# A nanobody against Staphylococcus aureus (R,R)-butanediol dehydrogenase

Target, (R,R)-butanediol dehydrogenase: MTNNKVALVTGGAQGIGFKIAERLVEDGFKVAVVDFNEEGAKAAALKLSSDGTKAIAIKADVSNRDDVFNAVRQTASAIWRFPCHG

Starting nanobody, numbered sequentially along the chain: QVQLQESGGGLVQAGGSLRLSCAASGRTDSLVAMGWFRQAPGKEREFVAAVHWIGGTTYYADSVKGRFTISRDNAKNTVFLQMNSLKPEDTAVYYCAGLRRMEDVRKPENYAYWGKGTQVTVSS

In silico complex, binder last:
């Protein structure tokens, strides 16, 4: 039984962050691509998951504590909203 | 309990444009995504476009890429479909739909909430 695997990848829109996000999706994670570059994050999420099942984009300034907290909250509300009762 | 209301359909000449709106009310905080589907007479309902509620990632059917744009009004629970360069084959009833779970956005069977539809007719 595979547990729900969720990852939040900061700087995930490009470069090493995107490659980490890509590998996590390949390993069965659902991924929040967190980046200050909103359009980059959206493009990355689409590349990682063309059907919308495995990734979301979140714009955040990771130097801002409230942005980081909000990114975690949004990830939980979007990705962890799976029924456990069935 | 989410209610969806489409508007903006009508008759337009080929090459023209229309903008559809879908207003969501009720427990809209339960939505993961909103999508547009269309159904022409005698055909199955087909995916047009979708947008994730959080993050705003957009998805399009190949047949509409570059011509249609889905967007969301941040201040309201409203989603738009801007349809440019319309063709007679775009003629259909267009339905707004709401997704409750992180499932394939392209599959109508995954959507829990549906509007009543709005007719779009494109004349040649």
């Amino acid at each position: 039984m595979t547990n729900n695997k969720v990852a939040l990848v900061t700087g995930g829109a490009q470069g090493i962050g995107f490659k980490i996000a890509e590998r996590l999706v390949e390993d069965g994670f659902k991924v929040a691509v967190v980046d200050f570059n909103e359009e980059g994050a959206k493009a990355a999420a689409l590349k990682l998951s063309s059907d919308g099942t495995k990734a979301i984009a979140i714009k955040a300034d990771v130097s801002n504590r409230d942005d980081v907290f909000n990114a975690v909250r949004q990830t939980a509300s979007a990705i962890w909203r799976f029924p456990c009762h069935g | 309990q989410v209610q969806l209301q489409e508007s903006g359909g009508g008759l337009v000449q080929a090459g023209g444009s229309l903008r559809l709106s879908c207003a969501a009310s009720g427990r809209t905080d339960s939505l993961v995504a909103m999508g547009w589907f269309r159904q022409a007479p005698g055909k199955e309902r087909e995916f047009v476009a979708a947008v994730h509620w959080i993050g705003g990632t957009t998805y399009y059917a190949d047949s509409v890429k570059g011509r249609f744009t889905i967007s969301r009004d941040n201040a309201k629970n409203t989603v738009f479909l801007q349809m440019n360069s319309l063709k007679p084959e775009d003629t259909a009833v267009y339905y707004c739909a709401g997704l409750r779970r992180m499932e394939d956005v392209r599959k109508p069977e995954n959507y829990a909430y549906w509007g009543k539809g709005t007719q779009v007719t494109v004349s040649s």

All structures and binding effects here were computed rather than measured, so experiments might show otherwise.

## 1. L31A/G56Y

In the starting binder, Leu31 of CDR1 had no lasting contact, and Gly56 of CDR2 grazed target Lys42. The predicted effect of L31A/G56Y on affinity was detrimental, and the starting sequence remained the working design.

Tyr56 only brushed target Glu38 and Lys42, while the backbones of binder Ala31 and Met102 gained hydrogen bonds to target Arg81. These added contacts did not explain the loss.

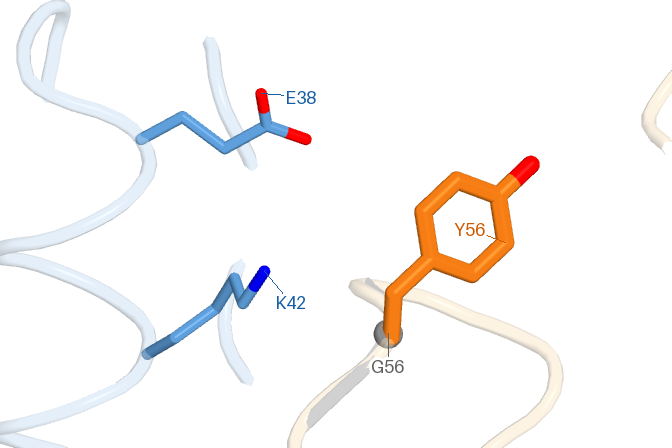
G56Y beside target Glu38 and Lys42, with the old side chain gray, the new one orange and target residues blue. Throughout, dashed lines are the polar contacts of just the one model drawn; the text follows the consensus of the predictions, so the two can differ.

## 2. T57P/R101Y

Binder Thr57 rested against target Leu46, a helix residue, while Arg101 of CDR3 had no steady partner. The T57P/R101Y variant was predicted to bind far less tightly than the working design and was dropped.

No reliable bound arrangement emerged. Proline restricts the backbone and lacks an amide hydrogen, so it may have distorted CDR2, although R101Y could also have been responsible.

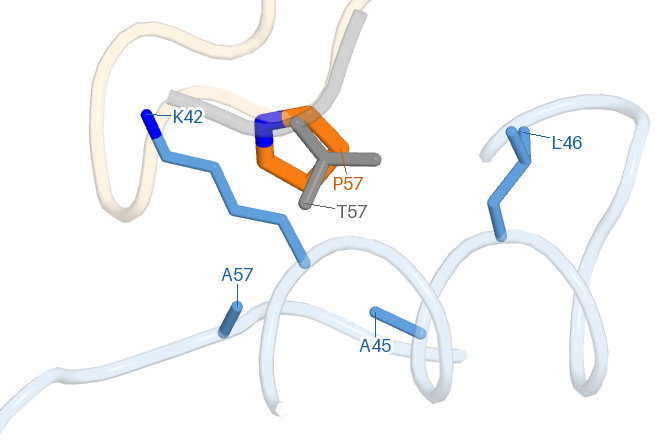
T57P with target Lys42, Ala45, Leu46 and Ala57.

## 3. I54V/Y59W

Binder Ile54 lay against target Gln74 and Ala78, and binder Tyr59 covered target Leu46, Ser50 and Gly52. I54V/Y59W was expected to weaken the complex and was not kept.

Val54 held the same partners. Trp59 touched target Leu46, Asp51 and Gly52 and hydrogen-bonded to the Ser50 backbone. The larger ring perhaps fitted this loop less comfortably, but its effect was not isolated.

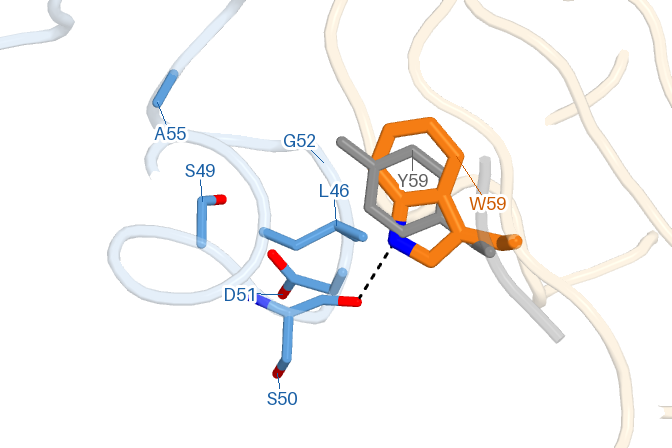
Y59W with target Leu46 and the loop from Ser49 to Gly52.

## 4. H52R/M102F

Binder His52 touched target Gly52 and hydrogen-bonded to its backbone, while binder Met102 met target Thr53. With H52R/M102F introduced, predicted binding weakened sharply, and the working design stood.

The variant could not be placed with confidence, leaving no contacts to show whether the longer, charged arginine or the rigid phenyl ring contributed to the loss.

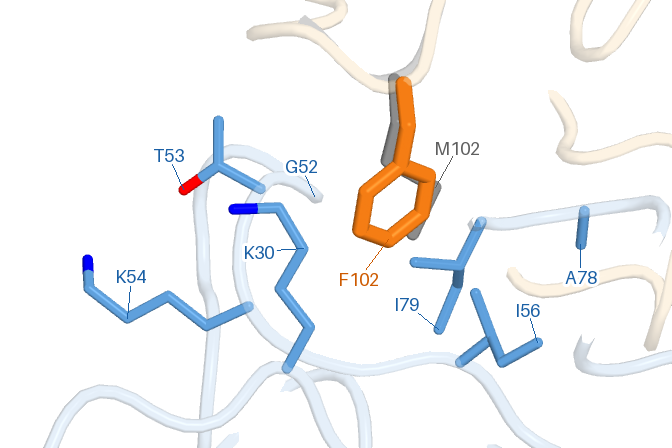
M102F among target Lys30, Thr53, Ile56 and Ile79.

## 5. T58R/Y59I/R106K

Binder Thr58 skimmed target Leu46, binder Tyr59 covered Leu46 and the following loop, and binder Arg106 leaned on target Asp51. The computed effect of T58R/Y59I/R106K on affinity was strongly detrimental, and the set was discarded.

There was no dependable model of the complex. One plausible cause was that branched isoleucine could not reproduce the flat face of tyrosine.

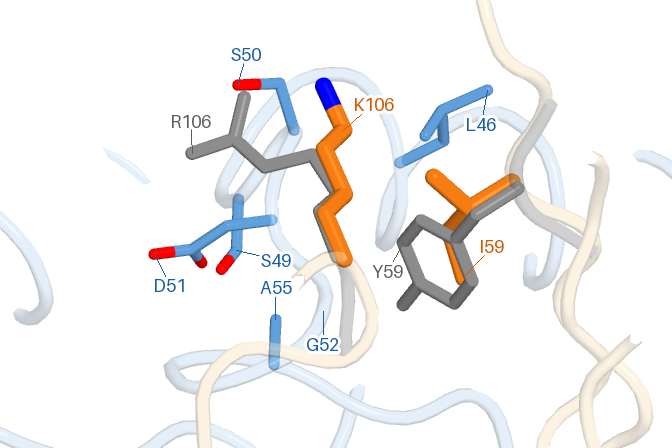
Y59I and R106K with target Leu46, Ser50, Asp51 and Gly52.

## 6. M102Q/D104Y

Binder Met102 contacted target Thr53, and binder Asp104 sat against target Asp51 despite their like charges. The M102Q/D104Y variant was expected to bind much less tightly than the working design and was set aside.

Its position on the target was uncertain. Any relief of repulsion may have been outweighed by the bulk of tyrosine or the polarity of glutamine.

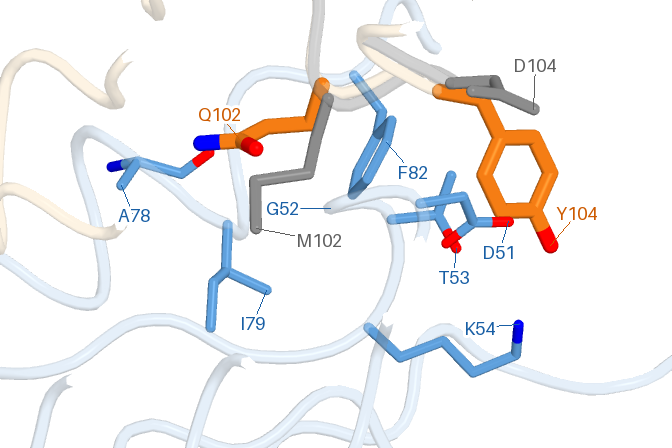
M102Q and D104Y laid onto the earlier design's pose, near target Asp51, Thr53 and Ile79.

## 7. S30G/G55E/T57L

Binder Ser30 grazed target Arg81, binder Gly55 lightly touched target Lys42 and Ala57, and binder Thr57 met target Leu46. S30G/G55E/T57L was expected to weaken the complex greatly and went no further.

No convincing binding mode was found. Glutamate or leucine may have crowded the approach of CDR2, though the replacements could not be judged separately.

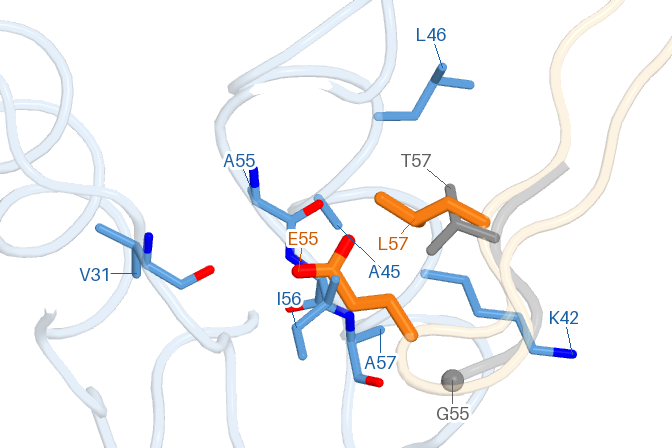
T57L and G55E superimposed on the earlier design's pose, with target Lys42, Leu46 and Ala57.

## 8. G56D/D104V

Binder Gly56 just reached target Lys42, and binder Asp104 adjoined target Asp51. When G56D/D104V was introduced, modelled binding weakened, so neither replacement was retained.

Val104 touched target Asp51 and Thr53, but binder Arg106 lost its contact with Asp51. Binder Asp56 also lay near target Glu38, so the variant may have traded one acidic repulsion for another.

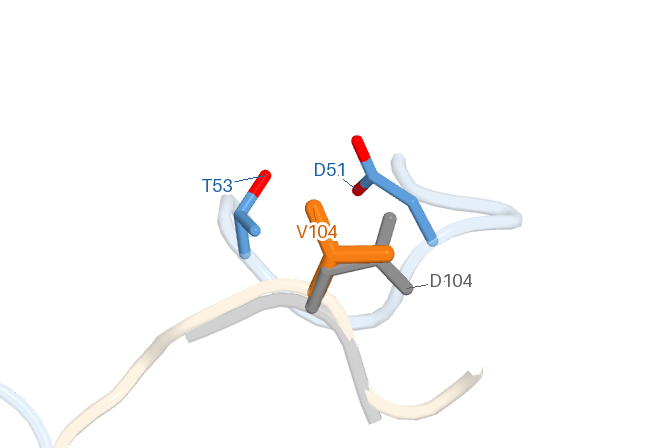
D104V beside target Asp51 and Thr53.

## 9. H52R/T57V/M102F

Binder His52, Thr57 and Met102 contacted target Gly52, Leu46 and Thr53, respectively. No appreciable effect on affinity was expected from H52R/T57V/M102F, and the working design was unchanged.

Arg52 preserved the hydrogen bond to the target Gly52 backbone, Val57 touched target Lys42 as well as Leu46, and Phe102 reached target Lys30, Thr53, Ile56 and Ile79. Only T57V distinguished this variant from variant 4, so valine accounted for the recovery in this background, probably through better nonpolar packing against the helix.

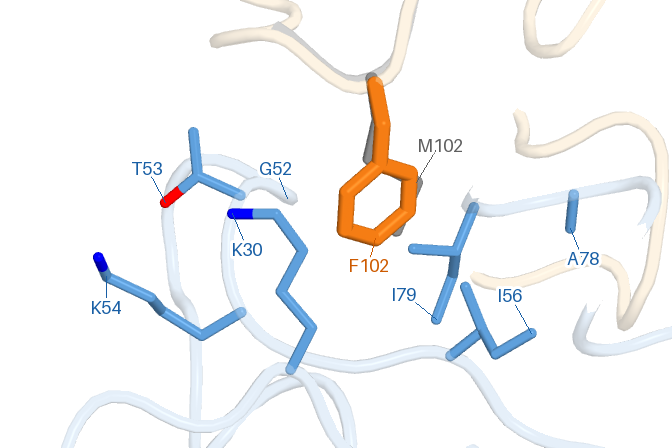
M102F with target Lys30, Thr53, Ile56 and Ile79.

## 10. Y59F/R101A

Binder Tyr59 lay across target Leu46, Ser50 and Gly52, whereas binder Arg101 had no regular contact. The Y59F/R101A variant was predicted to bind about as well as the working design and was not adopted.

Phe59 kept the same partners, and Ala101 faintly touched target Arg81 and Phe82. The ring at position 59 therefore seemed to matter more than its hydroxyl.

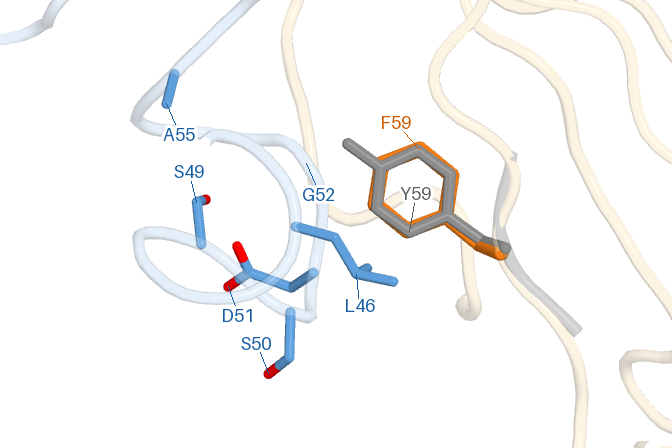
Y59F against target Leu46, Ser50 and Gly52.

## 11. M34V/I54V

Binder Met34 made no stable target contact, and binder Ile54 met the target helix at Gln74 and Ala78. M34V/I54V was expected to strengthen the complex, and the variant became the working design.

Val34 also lacked a steady partner, and Val54 kept the helix contacts, but binder Met102 now reached target Lys54 and Ala55. The smaller side chains may have let the loops settle differently. Since I54V also appeared in variant 3, it was no guarantee of improvement.

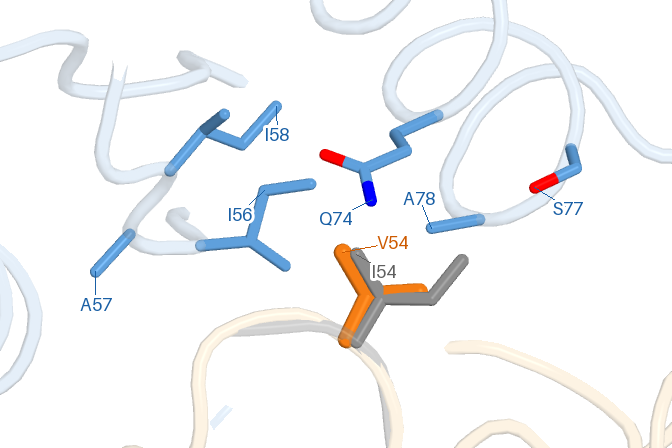
I54V with target Ile56, Ile58, Gln74 and Ala78.

## 12. T58A/R100L/D104N

Binder Thr58 and Arg100 made glancing contacts with target Leu46 and Arg81, respectively, and binder Asp104 still faced target Asp51. With T58A/R100L/D104N introduced, predicted binding improved, and all three replacements were carried forward.

Ala58 and Leu100 remained peripheral, while Asn104 touched Asp51 without a like charge. Binder Arg106 exchanged its Asp51 contact for a hydrogen bond to the target Ser50 backbone. Removing repulsion while preserving shape was a likely reason for the gain, although D104N was not tested alone.

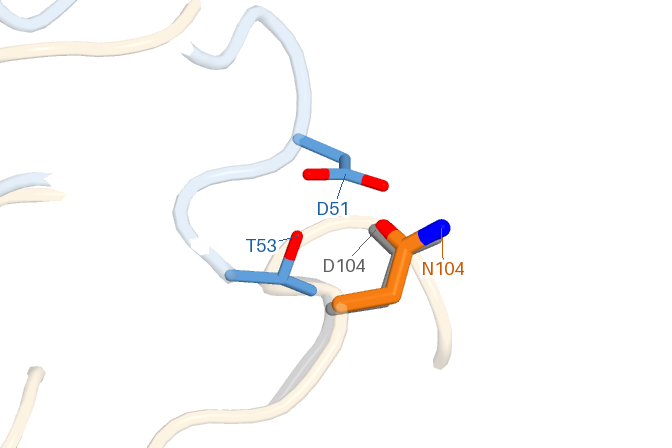
D104N beside target Asp51 and Thr53.

## 13. G55A/R106L

Binder Gly55 skimmed target Lys42 and Ala57, and binder Arg106 bonded to the target Ser50 backbone. The predicted effect of G55A/R106L on affinity was severely detrimental, and the pair was rejected.

The complex could not be modelled reliably. A leucine side chain cannot supply arginine's hydrogen bond, and even a methyl group at position 55 may have disturbed the loop.

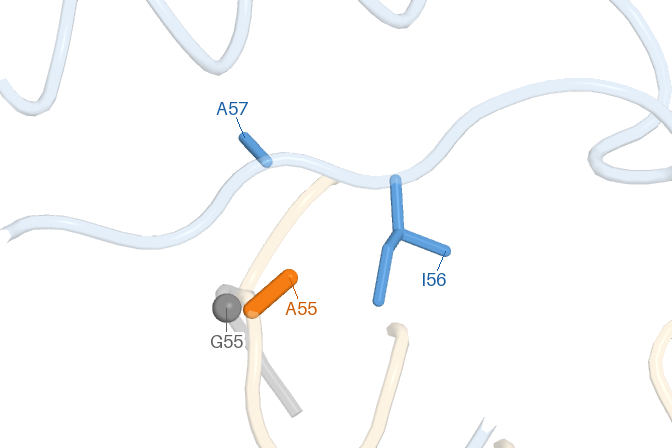
G55A near target Ile56 and Ala57.

## 14. V54I/Y59S

Binder Val54 touched target Gln74 and Ala78, and binder Tyr59 spanned target Leu46, Ser50 and Gly52. The V54I/Y59S variant was predicted to bind far less tightly than the working design, which was retained.

No trustworthy placement resulted. Isoleucine had been accommodated at position 54 in the starting binder, making loss of the aromatic ring the likelier cause.

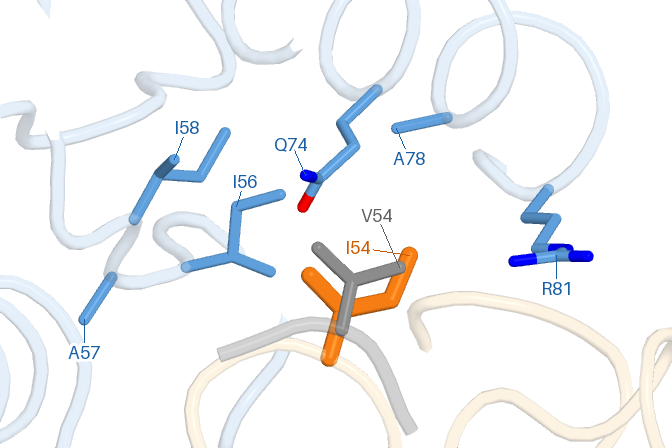
V54I among target Ile56, Ile58, Gln74 and Ala78.

## 15. W53I/T57V

Binder Trp53 had no persistent contact, and binder Thr57 rested on target Leu46. W53I/T57V was expected to strengthen the complex, and both replacements entered the working design.

Ile53 likewise had no steady partner, but Val57 met target Lys42 and Leu46, and binder Val54 gained target Ile58. Valine has a methyl in place of threonine's hydroxyl, which probably suited leucine and the hydrocarbon stem of lysine. This agreed with variant 9, though W53I may also have helped.

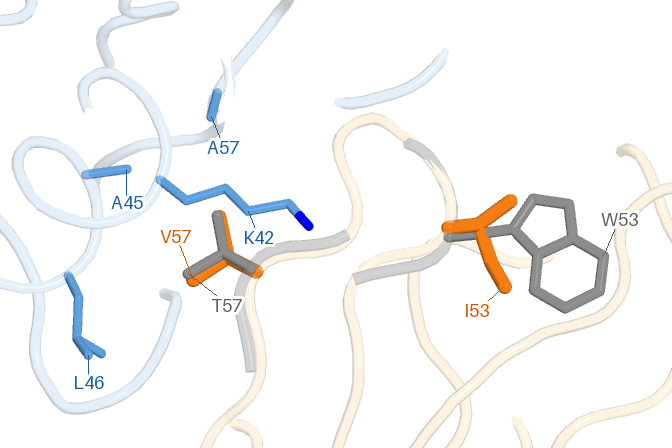
T57V and W53I with target Lys42, Ala45, Leu46 and Ala57.

## 16. R27Q/N104W/R106N

In the binder, Arg27 lacked a regular partner, Asn104 touched target Asp51, and Arg106 bonded to the target Ser50 backbone. Once R27Q/N104W/R106N was introduced, computed binding fell steeply, and the variant was dropped.

Its bound geometry was unresolved. Tryptophan may have been too large beside the target loop, or asparagine too short to reach Ser50.

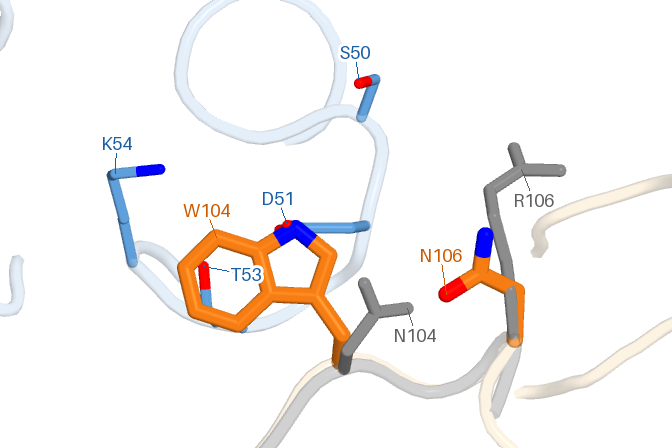
N104W and R106N overlaid on the earlier design's pose, with target Ser50, Asp51, Thr53 and Lys54.

## 17. V32W/G55W

Binder Val32 lay against target Arg81, and binder Gly55 brushed target Lys42 and Ala57. The expected effect of V32W/G55W on affinity was highly detrimental, and neither replacement was kept.

No credible complex was obtained. Either indole could have obstructed the interface, and the result again suggested that position 55 needed glycine's small size or backbone freedom.

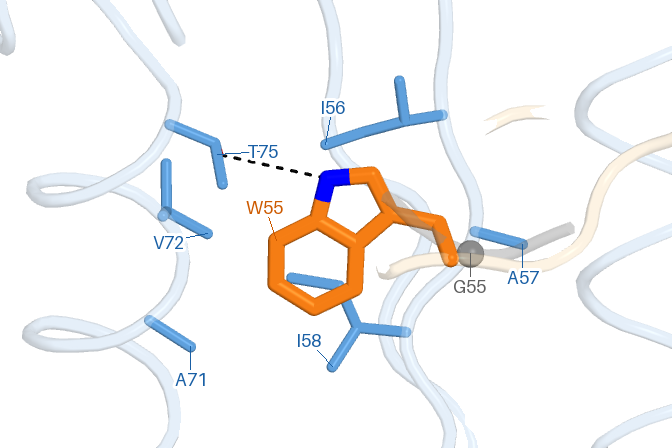
G55W with target Ile56, Ala57, Ile58 and Thr75.

## 18. Y59I/R106E

Binder Tyr59 covered target Leu46, Ser50 and Gly52, while binder Arg106 engaged the Ser50 backbone. The Y59I/R106E variant was expected to bind much more weakly than the working design and was discarded.

It had no well-defined position on the target. Besides removing the ring and a hydrogen-bond donor, the replacements may have brought a negative charge back near target Asp51.

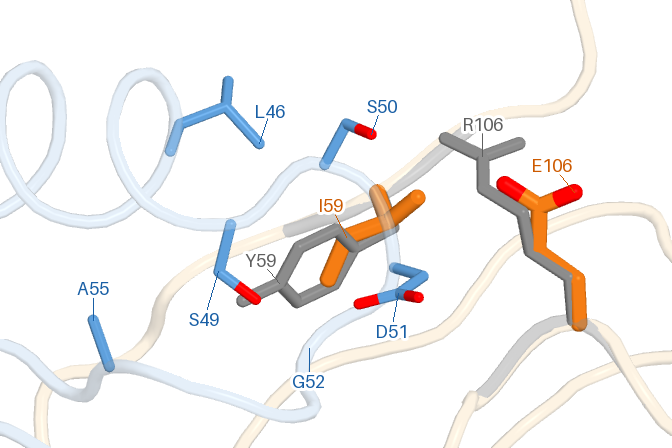
Y59I and R106E laid onto the earlier design's pose, beside target Leu46, Ser50, Asp51 and Gly52.

## 19. H52Y/V57M/N104R

Binder His52 contacted target Gly52 and Ile56, binder Val57 met target Lys42 and Leu46, and binder Asn104 touched target Asp51. H52Y/V57M/N104R was expected to weaken the complex greatly and was not adopted.

Tyr52 preserved histidine's contacts, including the hydrogen bond. Met57 left Lys42 and lay against target Ala45, Leu46, Ile56 and Ala57, while Arg104 touched target Asp51 and Thr53. The contacts did not explain so large a loss.

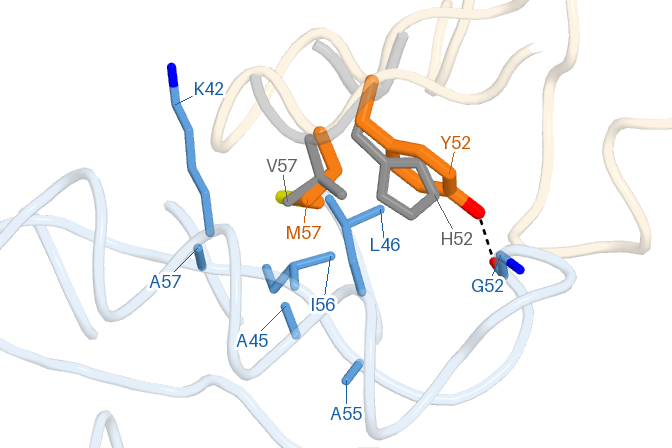
V57M and H52Y with target Lys42, Leu46, Gly52 and Ile56.

## The final design

The best design was variant 15, which carried M34V/W53I/I54V/T57V/T58A/R100L/D104N. It was predicted to bind far better than the starting nanobody, with a confidently modelled interface.

Final sequence: QVQLQESGGGLVQAGGSLRLSCAASGRTDSLVAVGWFRQAPGKEREFVAAVHIVGGVAYYADSVKGRFTISRDNAKNTVFLQMNSLKPEDTAVYYCAGLLRMENVRKPENYAYWGKGTQVTVSS

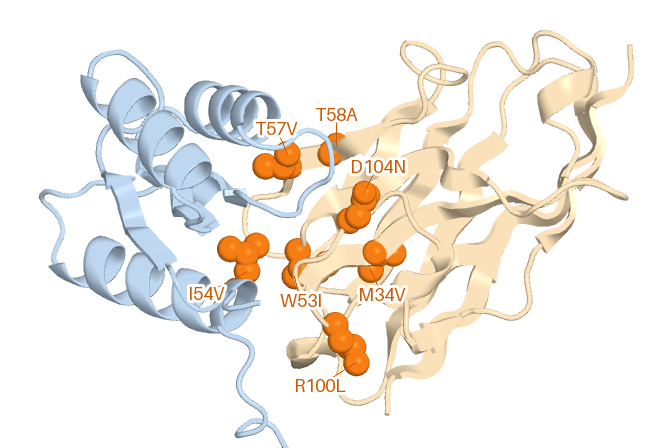
The whole final complex, with the target pale blue, the binder pale orange and side chains that differ from the start as orange spheres.

## What the target wants from a binder

In CDR2, the predictions favored compact nonpolar side chains against the target helices. Binder Val57, the best-supported replacement, met target Lys42 and Leu46, while binder Val54 bridged target Gln74 and Ala78 and the strand residues Ile56 and Ile58. Position 59 favored tyrosine or phenylalanine over target Leu46, Ser50 and Gly52, and binder His52 supplied a hydrogen bond to the Gly52 backbone.

In CDR3, they favored a small neutral amide, Asn104, beside target Asp51, with Val105 pairing backbone to backbone with that residue and Arg106 reaching the target Ser50 backbone. Hydrophobic Met102 spread from target Thr53 through Ile56 and onto Ile79. Target Arg81 was held by binder Val32 and the backbones of Ser30 and Leu100.

The predictions disfavored variants that replaced binder Gly55, Gly56 or Arg106, removed or enlarged the ring at 59, put proline or a longer chain at 57, or added bulk at 104. Because replacements came in groups, these preferences remained inferences. Overall, predicted binding improved with side chains of similar or smaller size, and extra contacts alone did not ensure a gain.